User: A tyrosine sits beside an isoleucine and a methionine on one helix of my target, the ribonuclease VapC. How do mutations affect a minibinder facing that site?

Target: MIGLDTNVLVRYIMQDEAKQAAKATKLIEGLTAQEPGFITLVSVVELVWVLSSSYDLAREQVVQALDVILRSKQLVVDQAEHVVRALRAYGAGSADFADCLIERTAVAAGCTKTMTFDVGASKTAGMTLIQ

Starting binder: DEEEAALIRYLLELAKEDAEAAIEALSNFTNEELSEFIEALLEELPEFSISEAFLIFQLIVILAKRKKKKKKKKKRFFKKRR

Predicted starting complex, target first:
């Protein structure tokens, strides 16, 4: 099992730099369910940010790209169950993906609530506003 | 369904031979129909490879960007007329 950096995923998904996209494609398509690529939680957050902010993709398009990754047998996403839940919340509302994932991973660790100063996160990501 | 899968296979073959022709073919669909294409790919991923799914995704992203550029040019043109 080999780790995949965010830029490898971006080159593969967006195909916007021909040489690196070709190398990323060869690497990813050579992976198997027996020898998969691994995607860390940090890289998931960075990937969503890059697609939405650097490539100006709509939330629906970002969700679609990650859904392809999550359904791929050759790719293993760290804590995929919680990533899926965070992705559903991201696609359904106006919350930042990082906030959704922070909340979901805190719940997975046994937290009863996640505290924030961000009014938006308290309304859309299931966090509790510090009063 | 079988008709939707056949259309997806056709578009994939077209994209492999001529990306511009595939983009033009996709431009004949509404945004709702394009969303249905992606949903069908996601439901039928065992039939389609990850690279095939992302090929259709990439063409739809290119088409969306071209529609945004056309809207910006029209807005600039009308502003300059004043």
């Amino acid at each position: 099992m080999i780790g995949l950096d965010t830029n490898v995923l971006v080159r593969y998904i967006m195909q916007d730099e021909a040489k690196q996209a070709a190398k990323a494609t060869k690497l990813i398509e050579g992976l198997t369910a027996q020898e998969p690529g691994f995607i860390t939680l940090v890289s998931v957050v960075e990937l969503v940010w890059v697609l939405s902010s650097s490539y100006d993709l709509a939330r629906e398009q970002v969700v679609q790209a990650l859904d392809v990754i999550l359904r791929s047998k050759q790719l293993v996403v760290d804590q995929a169950e919680h990533v899926v839940r965070a992705l559903r919340a991201y696609g359904a509302g106006s919350a930042d993906f990082a906030d959704c994932l922070i909340e979901r991973t805190a719940v997975a660790a046994g937290c009863t609530k996640t505290m924030t100063f961000d009014v938006g996160a308290s309304k859309t990501a299931g966090m509790t506003l510090i009063q | 369904d079988e008709e939707e899968a056949a259309l997806i296979r056709y578009l994939l073959e077209l994209a492999k031979e001529d990306a511009e022709a595939a983009i033009e073919a996709l431009s004949n669909f509404t945004n709702e129909e394009l969303s249905e294409f992606i949903e069908a790919l996601l439901e039928e991923l065992p039939e389609f490879s990850i690279s095939e799914a992302f090929l259709i995704f990439q063409l739809i992203v290119i088409l969306a960007k071209r529609k945004k550029k056309k809207k910006k040019k029209k807005k600039r043109f009308f502003k300059k007329r004043r």

Reply: Every structure and verdict here is computed, and none rests on measured affinity. Each step mutates the running best, initially your starting binder.

User: Could tyrosine in place of Ala53, with histidine in place of Phe57, weaken the interaction?

Reply: Yes, the predicted loss is large. In binder helix 4, Ala53 touches target Val68, while Phe57 lies against target Ile13, Gln61, Gln64 and Ala65. The variant cannot be placed reliably, so crowding and lost hydrophobic contact are only possibilities.

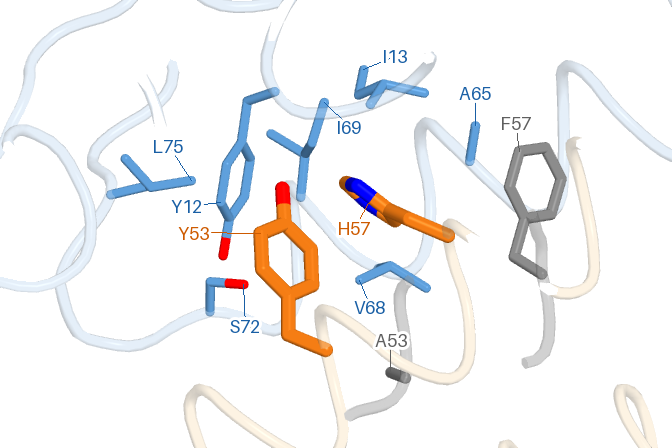
Tyr53 and His57 near target Tyr12, Ile13 and Val68, with old side chains gray, new ones orange and target residues blue. Throughout, dashed lines are the polar contacts of just the one model drawn; the text follows the consensus of the predictions, so the two can differ.

User: What's the likely effect of histidine in place of Ser35 and isoleucine in place of Phe54?

Reply: A predicted loss in binding. Ser35, in helix 3, hydrogen-bonds to target Glu60, and Phe54 nestles among target Tyr12, Ile13, Ala65, Val68 and Ile69. Isoleucine may fill that patch less well, but the variant's pose is uncertain.

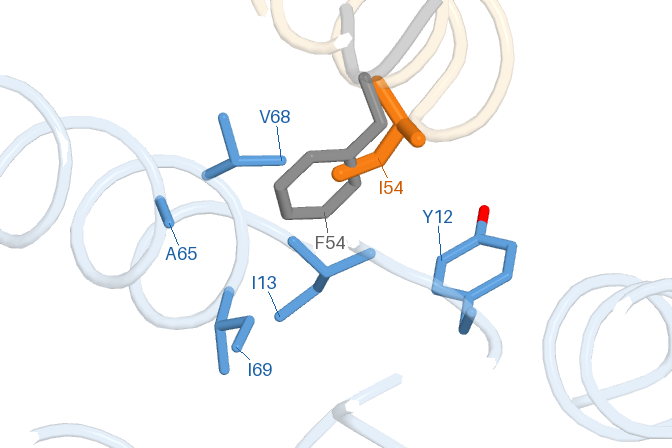
Isoleucine in place of Phe54, with target Tyr12, Ile13 and Val68.

User: Should glycine in place of Ser51 be avoided?

Reply: No, it boosts predicted binding and becomes the running best. The helix 4 serine hydrogen-bonds to target Glu29, whereas glycine only grazes Glu29 and Tyr12. The binder shifts and its Lys68 loses a salt bridge to target Asp56. Removing the side chain may permit a better overall fit.

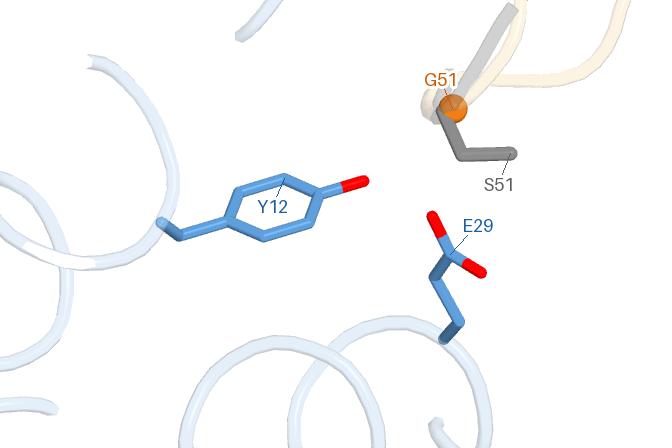
Glycine in place of Ser51, with target Tyr12 and Glu29.

User: Is aspartate in place of Glu43, with valine in place of Ile60, better, worse or the same?

Reply: About the same in prediction, so neither is kept. Position 43 loses its faint touch on target Arg71, while Val60 sits closer to target Gln61 than isoleucine does.

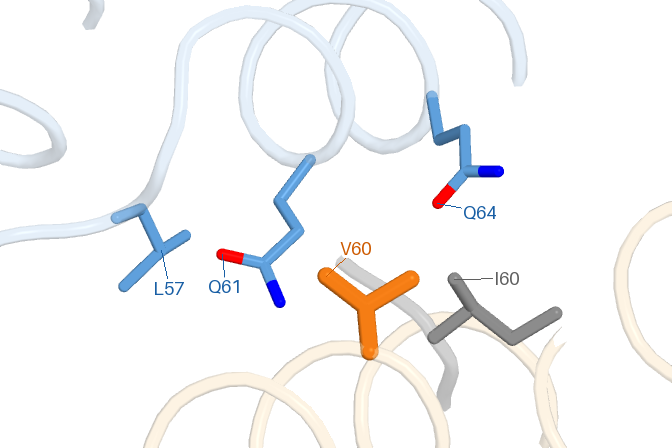
Valine in place of Ile60, with target Leu57, Gln61 and Gln64.

User: Could methionine in place of Leu45 and arginine in place of Gln58 weaken predicted binding?

Reply: Unlikely; they are expected to strengthen it, and both carry forward. Loop position 45 trades packing on target Arg71 for a backbone hydrogen bond to it. Position 58 loses its hydrogen bond to the target's Ile13 backbone and lies along Gln15. Either mutation could be responsible.

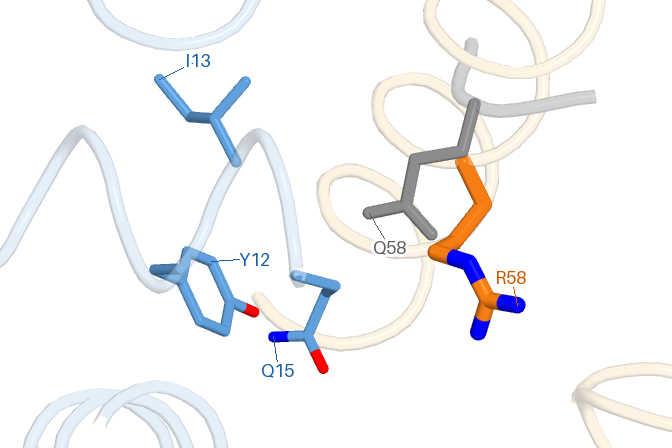
Arginine in place of Gln58, with target Tyr12, Ile13 and Gln15.

User: What's the likely effect of arginine in place of Lys65?

Reply: A gain is predicted, and it joins the running best. The helix 4 lysine has no stable partner, but arginine hydrogen-bonds to the target's Tyr55 backbone, plausibly through its longer reach. The binder resettles, with Ser35, Ile38 and Leu42 regaining target Glu60, Gln64 and Asp67, respectively.

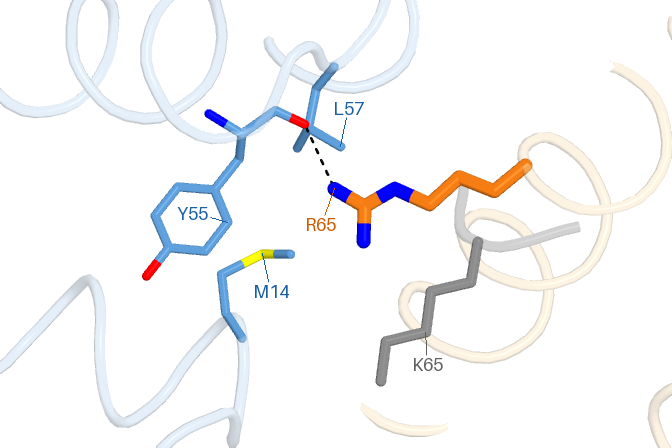
Arginine in place of Lys65, with target Met14, Tyr55 and Leu57.

User: Should lysine in place of Met45, with histidine in place of Arg58, be avoided?

Reply: Yes, predicted binding drops sharply. In the running best, Arg58 hydrogen-bonds to the target's Ile13 backbone and rests on Met14 and Gln15. Histidine, perhaps too short, keeps none of this. Lys45 swaps packing on target Arg71 for a backbone hydrogen bond, and the pose moves.

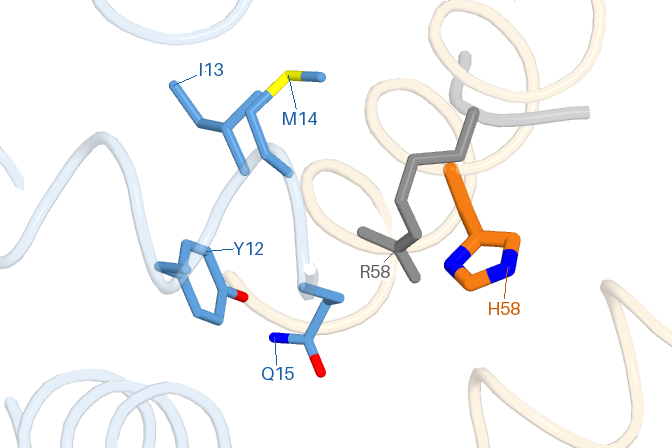
Histidine in place of Arg58, with target Ile13, Met14 and Gln15.

User: How does methionine in place of Ala53, with histidine in place of Phe57, compare?

Reply: It is predicted to be worse. Met53 reaches beyond target Val68 to Tyr12, Ile69, Ser72 and Leu75. His57 leaves target Gln61 and Gln64 and hydrogen-bonds to the Ala65 backbone. These gains may come at the expense of helix 3, where Leu42 slips off target Asp67 and Val68.

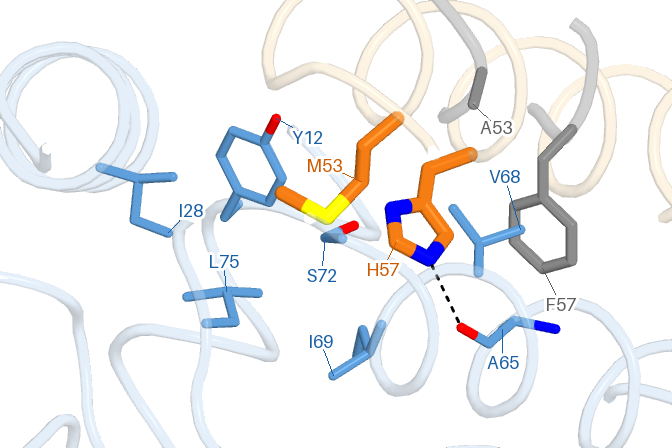
Met53 and His57, with target Tyr12, Ala65 and Val68.

User: Could threonine in place of Ile60 weaken the interaction?

Reply: Yes, it is predicted to weaken it greatly. Threonine sits closer to target Gln61, but the binder shifts and helix 3 loses target Glu60, Gln64 and Asp67. Since valine is tolerated in an earlier pair, this position may need hydrophobic character.

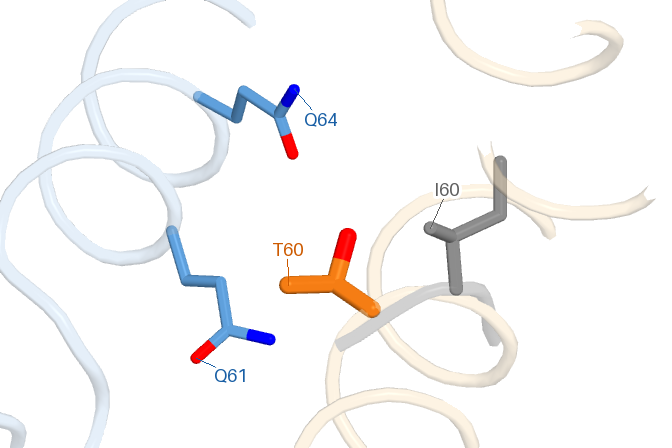
Threonine in place of Ile60, with target Gln61 and Gln64.

User: What's the likely effect of histidine in place of Ile38 and tryptophan in place of Leu42?

Reply: A large loss is expected. His38 still meets target Gln64. Trp42 keeps target Asp67 and Arg71 but misses Val68, and binder Ser35 loses its hydrogen bond. The rings may fit poorly between the helices.

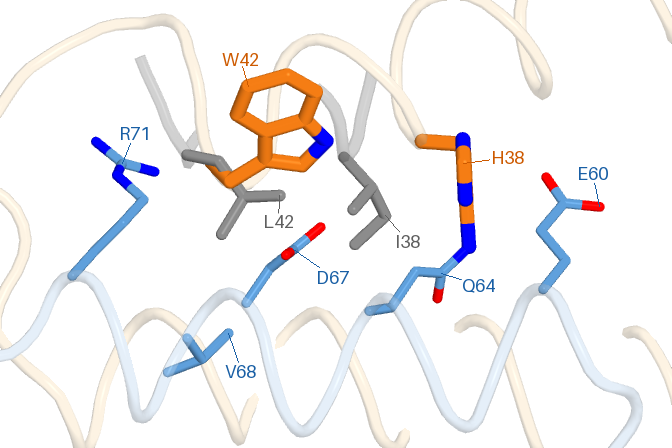
His38 and Trp42, with target Gln64, Asp67, Val68 and Arg71.

User: Should arginine in place of Glu43, with methionine in place of Arg58, be avoided?

Reply: Yes, predicted binding falls. Neither new residue holds a target contact. Methionine cannot donate arginine's side-chain hydrogen bonds, and Arg43 puts positive charge where glutamate skims target Arg71. Either might explain the shifted pose.

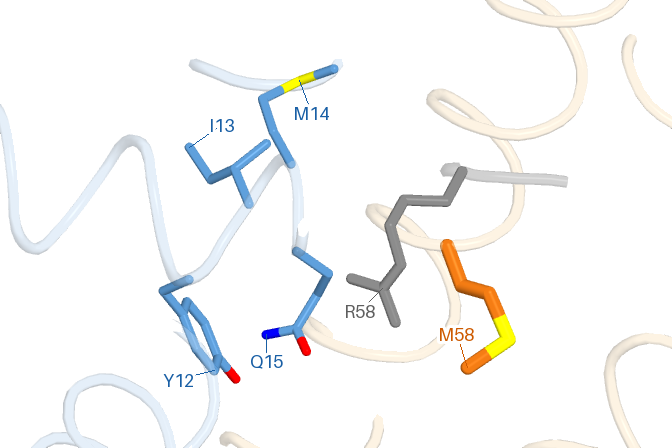
Methionine in place of Arg58, with target Ile13, Met14 and Gln15.

User: Is alanine in place of Leu42, with isoleucine in place of Phe57, better, worse or the same?

Reply: Much worse, by prediction. Ala42 keeps the backbone hydrogen bond to target Arg71 but loses leucine's packing. Ile57 stays on target Ile13 but moves from Gln61, Gln64 and Ala65 to Val68 and Ile69. Both may be too small to maintain the fit.

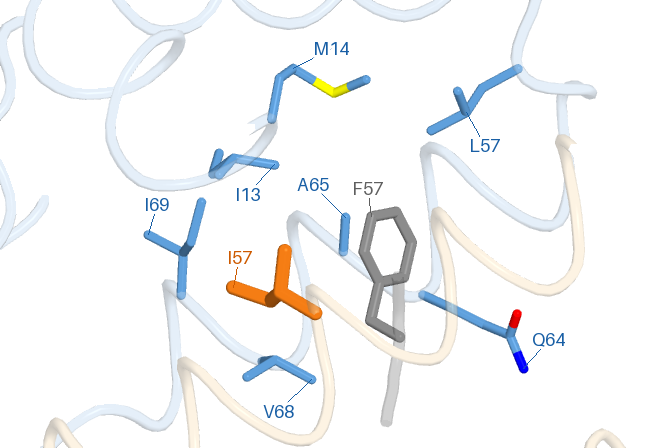
Isoleucine in place of Phe57, with target Ile13, Val68 and Ile69.

User: Could tyrosine in place of Ile50 and isoleucine in place of Val61 weaken modelled binding?

Reply: Yes, a steep loss is predicted. Ile50 lies against target Tyr12, Ser72 and Leu75. Tyrosine, possibly too large for that spot, turns toward target Glu29 and Gln74 and hydrogen-bonds to the Ile28 backbone. Ile61 keeps target Leu57 and adds Met14.

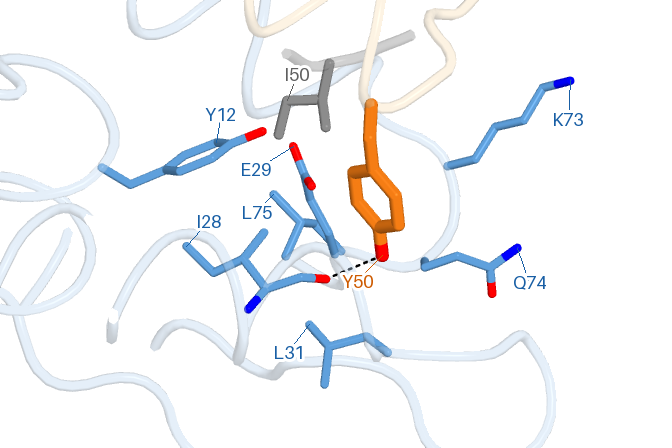
Tyrosine in place of Ile50, with target Tyr12, Ile28, Glu29 and Gln74.

User: What's the likely effect of lysine in place of Glu43 and histidine in place of Phe54?

Reply: A drop in predicted binding. Lys43 finds no partner, and His54 retains only target Tyr12 from phenylalanine's patch as the binder shifts. A polar ring probably suits those oily side chains poorly.

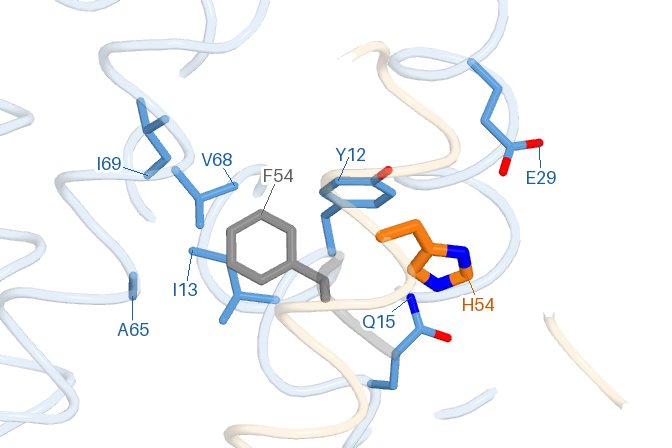
Histidine in place of Phe54, with target Tyr12, Ile13 and Val68.

User: Should aspartate in place of Leu42, with serine in place of Ala64, be avoided?

Reply: Yes, modelled binding drops. Ser64 gains a hydrogen bond to target Gln61, but Asp42 loses all of leucine's contacts, perhaps repelled by target Asp67. Binder Ser35 and Ile38 also disengage.

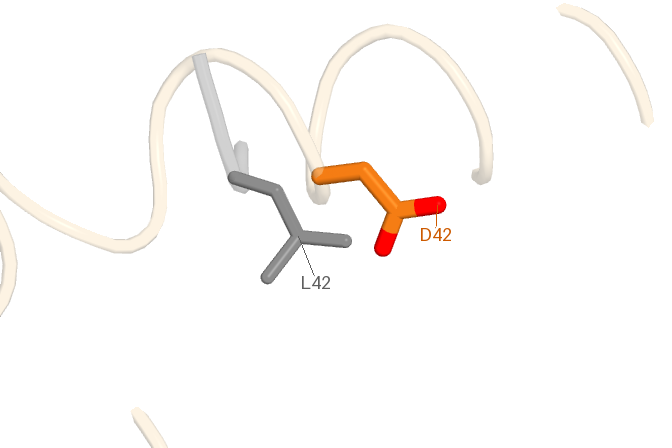
Aspartate in place of Leu42, with no target residue close enough to draw.

User: How does lysine in place of Glu4, with methionine in place of Ile38, compare?

Reply: It is predicted to be better and becomes the running best. Position 4, in helix 1, has no lasting target contact either way. Met38 lies on target Gln64 as isoleucine does, and binder Met45 gains target Val68. Packing may be snugger, though neither mutation is isolated.

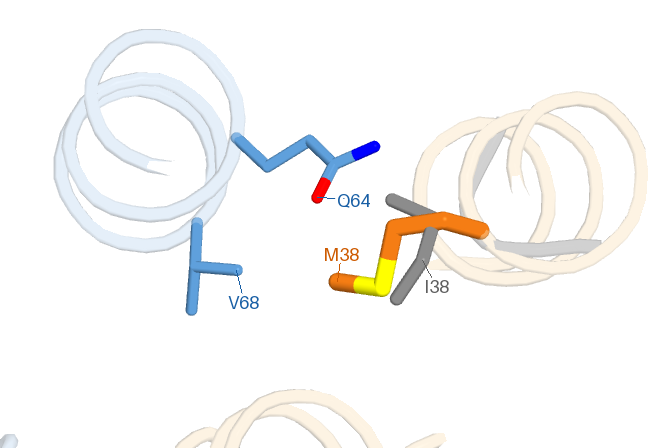
Methionine in place of Ile38, with target Gln64 and Val68.

User: Could aspartate in place of Glu43, alone, weaken the interaction?

Reply: Yes, the predicted loss is large. The faint contact with target Arg71 disappears, the binder shifts, and Ser35 and Leu42 lose partners. So small a local change hardly explains this, especially as the mutation is tolerated alongside Val60 in an earlier design.

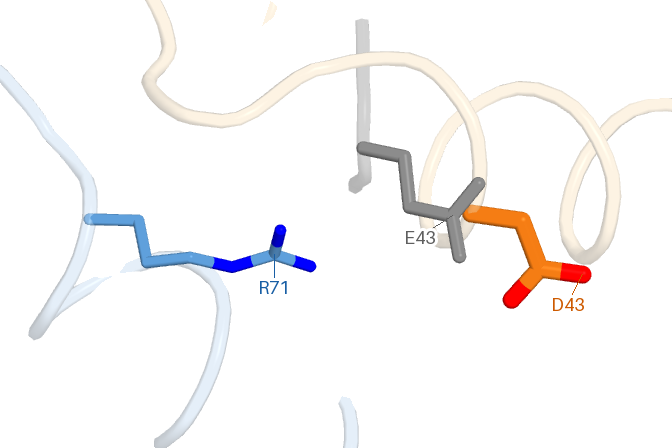
Aspartate in place of Glu43, with target Arg71.

User: Which design comes out best, and what does this target want?

Reply: The best carries Lys4, Met38, Met45, Gly51, Arg58 and Arg65. It has a confidently modelled interface and is predicted to bind far better than the start.

Final binder: DEEKAALIRYLLELAKEDAEAAIEALSNFTNEELSEFMEALLEEMPEFSIGEAFLIFRLIVILARRKKKKKKKKKRFFKKRR

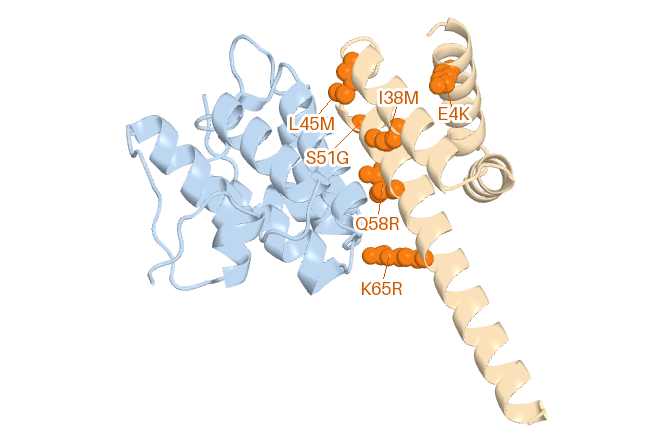
The final complex, with the target pale blue, the binder pale orange and mutated side chains as orange spheres.

The predictions favor a hydrophobic center on binder helix 4, with Phe54 and Phe57 covering the patch around target Ile13 and Ala65, flanked by Ile50, a small Ala53 and Val61. Glycine suits position 51, where its backbone hydrogen-bonds to target Tyr12 in the final model. Long hydrogen-bond donors, Arg58 and Arg65, reach the target backbone at Ile13 and Tyr55. Alongside, binder Met38, Leu42 and Met45 supply nonpolar packing along target Gln64, Val68 and Arg71, while Ser35 bonds to target Glu60.

They disfavor threonine at binder position 60 and, in the final context, aspartate at 43. On evidence from paired mutations only, they also discourage replacing either phenylalanine or Arg58, enlarging positions 50 or 53, and making position 42 tiny, bulky or acidic.